# Reading the interface of a minibinder against a TenI domain protein

The starting design is a 65-residue minibinder that lays two helices against a helical, lysine-rich surface of a thiamine phosphate synthase/TenI domain-containing protein from Campylobacterales.

Target: MLKYQITDPKIYGDTVEKFAVSLDKTIKKYRADMVCFRDKISKNRFELSKLFLTICKKNKISKILINTDIYIAKKLKFDGVHLPSNKLTDIKKAKRYGLFVVASCHNKEEIRYAIKKKCDIITYSPIFNTPNKGKKKGLRDLKRVVNIHNIPTIALGGIVDDGYIKKIRTTKSIGFASIRYFTKGCLYD

Starting design: MMTKEEKLIEKLNKLEEKVEKLAPGASKEGRKELSKLYAKIMVKLILEWMKEMDREELERERERD

Backbone model:
Amino acid sequence: MLKYQITDPKIYGDTVEKFAVSLDKTIKKYRADMVCFRDKISKNRFELSKLFLTICKKNKISKILINTDIYIAKKLKFDGVHLPSNKLTDIKKAKRYGLFVVASCHNKEEIRYAIKKKCDIITYSPIFNTPNKGKKKGLRDLKRVVNIHNIPTIALGGIVDDGYIKKIRTTKSIGFASIRYFTKGCLYD
Amino acid sequence: MMTKEEKLIEKLNKLEEKVEKLAPGASKEGRKELSKLYAKIMVKLILEWMKEMDREELERERERD
């Protein structure tokens, strides 16, 4: 099952030193297959993105992604980008730049659009209760979406321990994504 | 021929291997100190490389023919 780690400056820190330590420790503990730099708030975001890329390469991460920013992804040679649902019109541009594309999807219309634009992987969210993200989809809805649509799908939202992962294994989802799952037992020393 | 980035990554991996060789023979406290030392050196080396990359980018922008 594919493990997709997503960072958060509120948890990993937004200084070079704290972020580097947090990222290296969490990657070594969980050995994610894909890692996404997600930071919408830090003033030094560009500097942190360079640091993120280097640490991921050091740890031989298979797919190194950045959230939203296609131009940073191209400039610094990330493997790809993870586009939010309000930026799905950028899928074609990201593919033209040679980037691997993950797209956030919350309904069948967004999923069909991502498929039409040849997105590589979608996330379907929120599967479980997630603060400030509206109604959960639930496991039954995830099963239906993955069975109907012919695109690799990653479950996202509220996946915070192995109990949730066991539930997702009952579906044809290729993997799961999380912020908090990958910080457990690492970042609260 | 290795790029500067590849040389940095190789150096970091060799340093990590040295720490891993010392860790089994160390106390619990010693292993924590080795981990902190590795993290400090890793950050320092990456920052130095990032500064060099920025300097090279500025030189390309100045174009002296």

The binder's first helix meets target Lys28, Lys57 and Lys58. Its second covers a hydrophobic patch around target Leu51 and Ile55 and forms salt bridges with target Lys50 and Lys75. All structures and outcomes here are computed predictions, untested by experiment.

## Met50 to Ile

Q: What happens when Met50, in the binder's second helix, becomes Ile?

A: Predicted affinity is higher, and Ile50 is carried forward. It keeps methionine's packing against target Lys50 and Leu51 but drops Glu47. A less flexible side chain may cost less to hold in place.

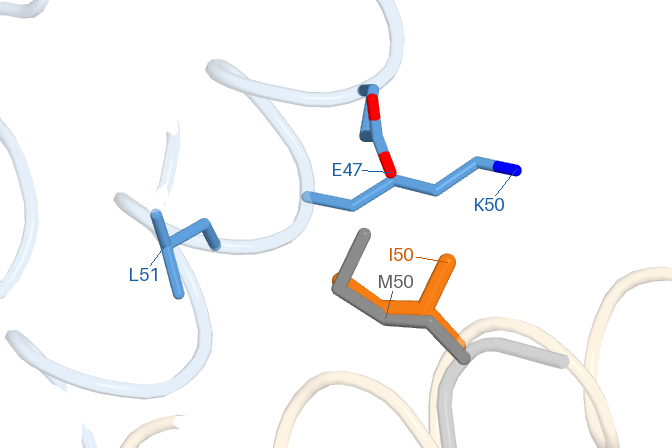
Met50 to Ile, with the old side chain gray, the new one orange, and target Glu47, Lys50 and Leu51 blue. The close-ups each come from a single predicted structure, whose polar contacts are dashed; the text goes by what most predictions agree on, which may be fewer bonds.

## Leu8 to Gln, Leu47 to Phe

Q: How do a polar Gln8 and an aromatic Phe47 fare?

A: This candidate scores far below the best design so far. Leu8 grazed target Thr54 and Leu47 rested on target Val16; now the binder cannot be placed reliably. Either substitution could be responsible.

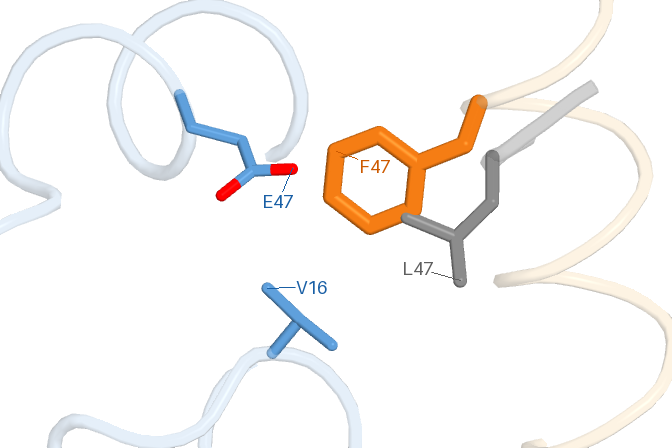
Leu47 to Phe, beside target Val16 and Glu47.

## Glu5 to Leu, Ile50 to Leu

Q: What if both positions become leucine?

A: Predicted affinity is much lower. Glu5's salt bridge to target Lys57 gives way to glancing contact. Leu50 still meets target Lys50 and Leu51, but binder Met53 loses that lysine. Both charge and shape may matter.

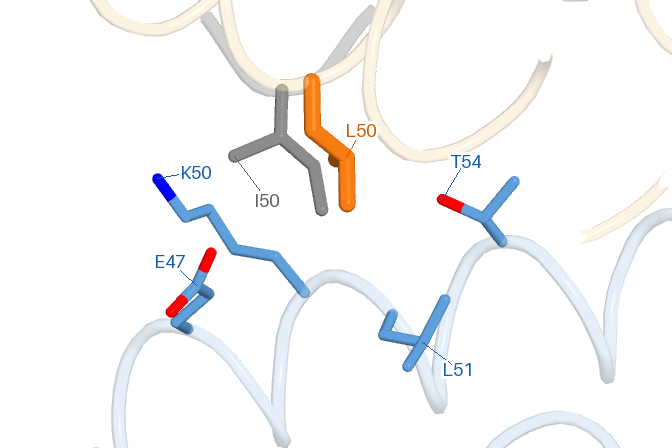
Ile50 to Leu, among target Glu47, Lys50, Leu51 and Thr54.

## Ile9 to Lys

Q: What does lysine do at this first-helix position?

A: The modelled interface deteriorates sharply. Ile9 lay against target Lys57 and Lys58, and no dependable binding arrangement emerges with Lys9, plausibly because the positive charges repel.

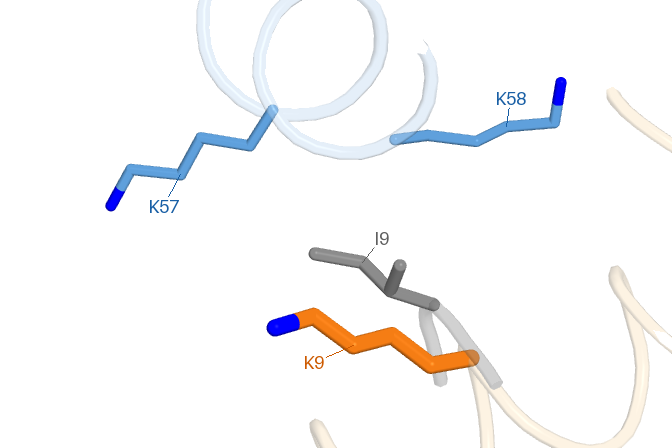
Ile9 to Lys, beside target Lys57 and Lys58.

## Ile9 to Leu, Glu16 to Gln

Q: How about an isomer at 9 and a neutral amide at 16?

A: Predicted affinity is about level, and neither is kept. Leu9 preserves the packing against target Lys57 and Lys58. Gln16 trades salt bridges with target Lys28 and Lys58 for a hydrogen bond to Lys58; relief from repulsion by target Asp24 may compensate.

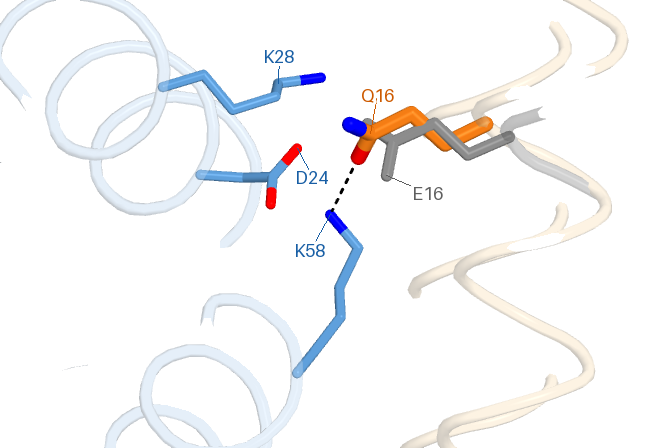
Glu16 to Gln, with target Asp24, Lys28 and Lys58.

## Glu5 to Arg, Ile46 to Glu

Q: What follows from reversing one charge and adding another?

A: The candidate scores far below the best design so far, with no trustworthy placement. Arg5 may repel target Lys57, formerly Glu5's partner, while Glu46 would bury a charge where isoleucine covered target Leu51, Thr54 and Ile55.

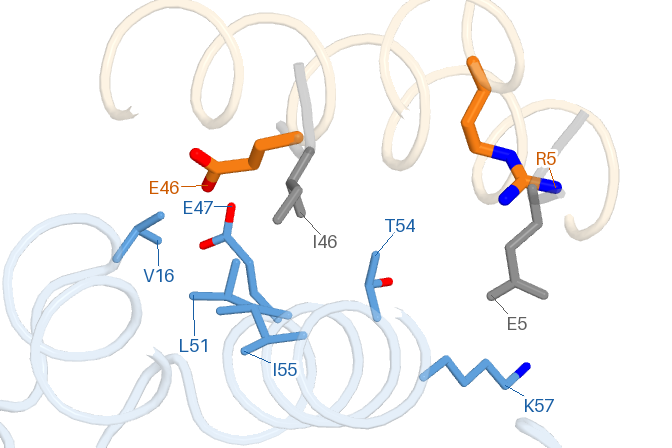
Ile46 to Glu and Glu5 to Arg, overlaid on the earlier pose, with target Val16, Glu47, Leu51, Thr54, Ile55 and Lys57.

## Met42 to Ala

Q: What comes of shortening this second-helix side chain?

A: Predicted affinity falls steeply. Met42 reached target Ala20 and Asp24; with alanine, the binder's position becomes uncertain. A lone methyl group probably leaves that space unfilled.

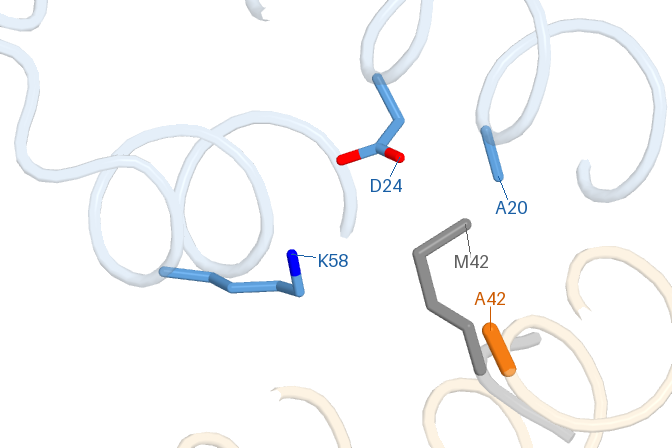
Met42 to Ala, near target Ala20, Asp24 and Lys58.

## Leu12 to Ile, Val43 to Ile

Q: What if each helix gains an isoleucine?

A: The modelled interface improves, and both are kept. Ile12 meets target Lys58 as leucine did, while Ile43 extends valine's packing on target Glu17 to Ala20. The extra carbon may fill space, although the two effects cannot be separated.

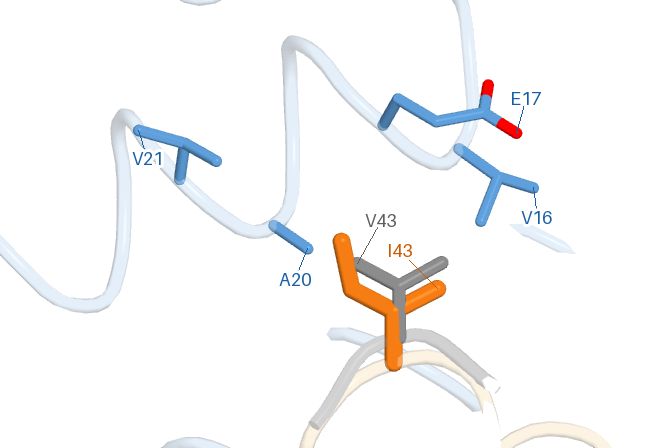
Val43 to Ile, with target Val16, Glu17, Ala20 and Val21.

## Ser35 to Glu

Q: What does an added acid do on the second helix?

A: Predicted affinity is essentially unchanged, so Ser35 stays. Neither residue engages the target steadily. Binder Asn13 gains a hydrogen bond to the backbone of target Lys58, without evident benefit.

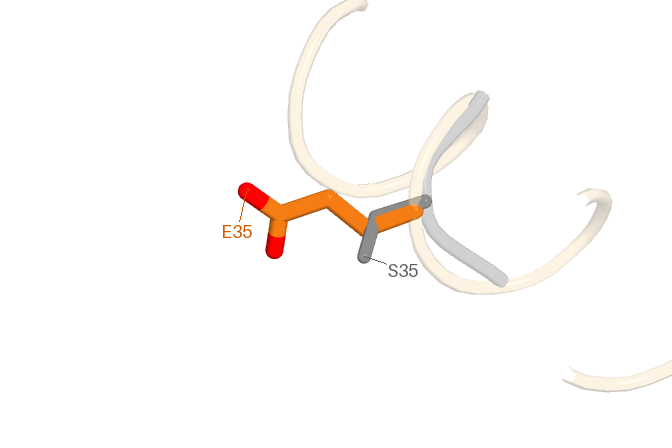
Ser35 to Glu, with no target residue near enough to draw.

## Leu45 to Phe

Q: How does an aromatic ring fare at 45?

A: It scores far below the best design so far. Neither side chain makes lasting contact with the target, so the contacts do not explain this. The ring might disturb the binder's own packing.

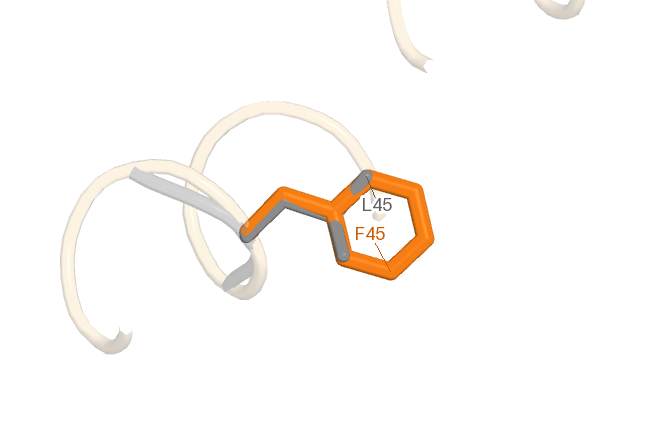
Leu45 to Phe, with no target residue in drawing range.

## Glu16 to Arg, Trp49 to Phe

Q: What about a positive charge at 16 and a smaller ring at 49?

A: The modelled interface deteriorates greatly. Arg16 pairs with target Asp24 but gives up the salt bridges to Lys28 and Lys58. Phe49, like tryptophan, only brushes target Thr54, and binder Met53 loses target Lys50. The charge trade may be poor, but the ring change could also contribute.

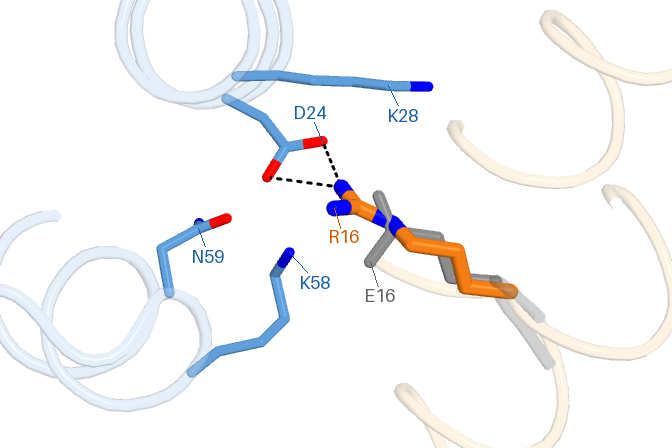
Glu16 to Arg, with target Asp24, Lys28, Lys58 and Asn59.

## Ala39 to Tyr

Q: What happens when this small second-helix residue becomes tyrosine?

A: Predicted affinity is higher, and Tyr39 is kept. Alanine hardly reached target Val21; tyrosine lies against Val21, Asp24 and Lys25 and hydrogen-bonds to Asp24 and Lys28. A ring with a polar tip seems to suit this mixed surface. Binder Met42 also gains target Ile55, and binder Glu61 pairs with target Lys75.

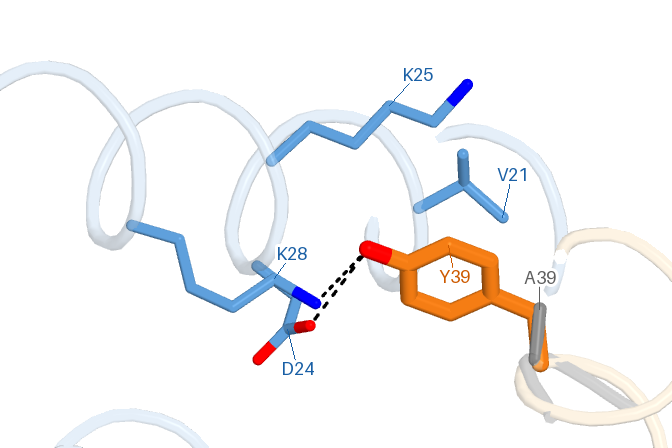
Ala39 to Tyr, with target Val21, Asp24, Lys25 and Lys28.

## Ile9 to Glu, Ile12 to Leu

Q: How does an acid at 9 do, with leucine restored at 12?

A: Predicted affinity is lower. Glu9 forms a salt bridge with target Lys60 but abandons the packing on Lys57 and Lys58; Leu12 still meets target Lys58. Other contacts come and go, with binder Ile46 losing target Leu51. Lost packing may outweigh the gains, though neither substitution is isolated.

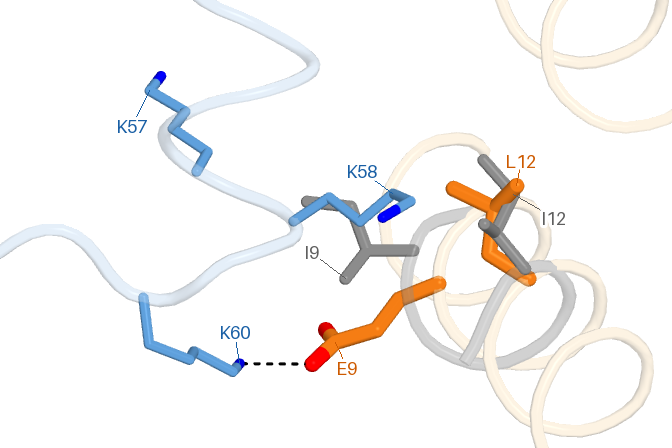
Ile9 to Glu and Ile12 to Leu, beside target Lys57, Lys58 and Lys60.

## Glu16 to Asp

Q: Does the length of this acid matter?

A: The candidate scores about level with the best design so far, so Glu16 stays. Despite contact shifts elsewhere, Asp16 retains the salt bridges to target Lys28 and Lys58, suggesting that either length serves.

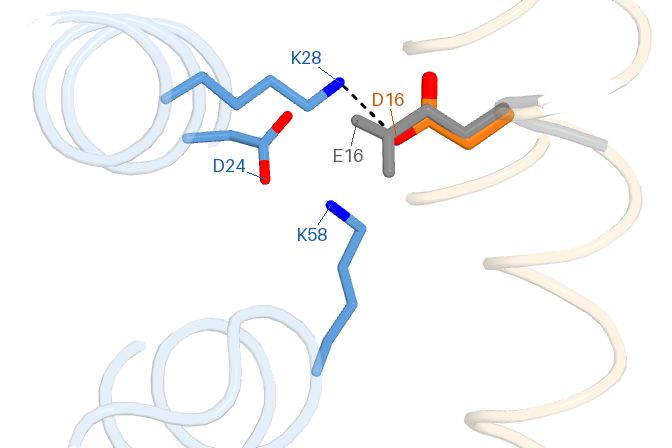
Glu16 to Asp, with target Asp24, Lys28 and Lys58.

## Ile12 to Lys, Tyr38 to Arg

Q: What if each helix gains a basic residue?

A: Predicted affinity is far lower, and no reliable arrangement is found. Ile12 packed against target Lys58 and Tyr38 hydrogen-bonded to it, so positive replacements probably repel it.

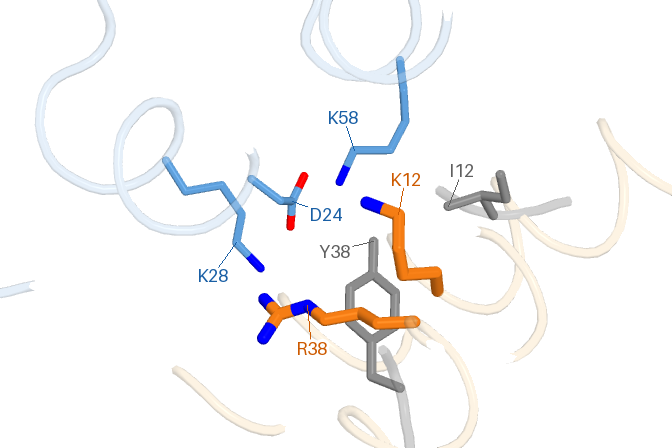
Tyr38 to Arg and Ile12 to Lys, overlaid on the earlier pose, with target Asp24, Lys28 and Lys58.

## Asn13 to Val

Q: What does a nonpolar residue do at this first-helix position?

A: The modelled interface holds about steady, and Asn13 stays. Val13 turns a glancing touch on target Lys58 into packing. Target Lys28 gains packing from binder Glu16 but loses its hydrogen bond with binder Tyr39, so the changes may cancel.

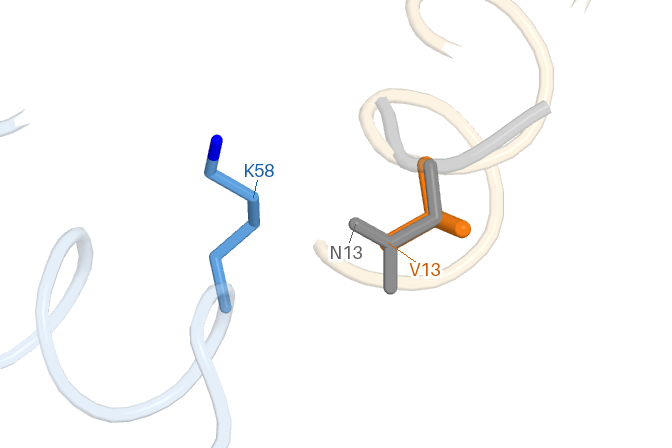
Asn13 to Val, beside target Lys58.

## What this target wants

The best design overall combines Met50 to Ile, Leu12 to Ile, Val43 to Ile and Ala39 to Tyr. Its interface is confidently modelled, and its predicted affinity is far above the starting design's.

Final design: MMTKEEKLIEKINKLEEKVEKLAPGASKEGRKELSKLYYKIMIKLILEWIKEMDREELERERERD

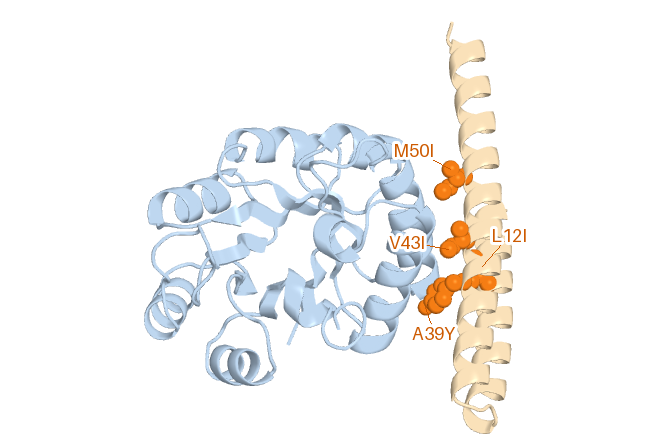
The final complex, with the target pale blue, the binder pale orange and the substituted side chains as orange spheres.

The predictions favor a hydrophobic face on the binder's second helix: a long Met42, branched Ile43, Ile46 and Ile50, and Leu47, with Tyr39 adding both packing and hydrogen bonds. Around target Lys57 and Lys58, they favor aliphatic residues at binder positions 9 and 12, which can lie along the lysines' carbon chains, with Tyr38 as a hydrogen-bond partner. Binder acids at 5, 16, 54, 57 and 61 pair with target lysines, although 16 also appears to tolerate glutamine.

The predictions disfavor positive charges facing those lysines, an acid in the hydrophobic patch, alanine at 42 and phenylalanine at 45. Apart from lysine at 9, the cautions about charge rest on paired substitutions and are less certain.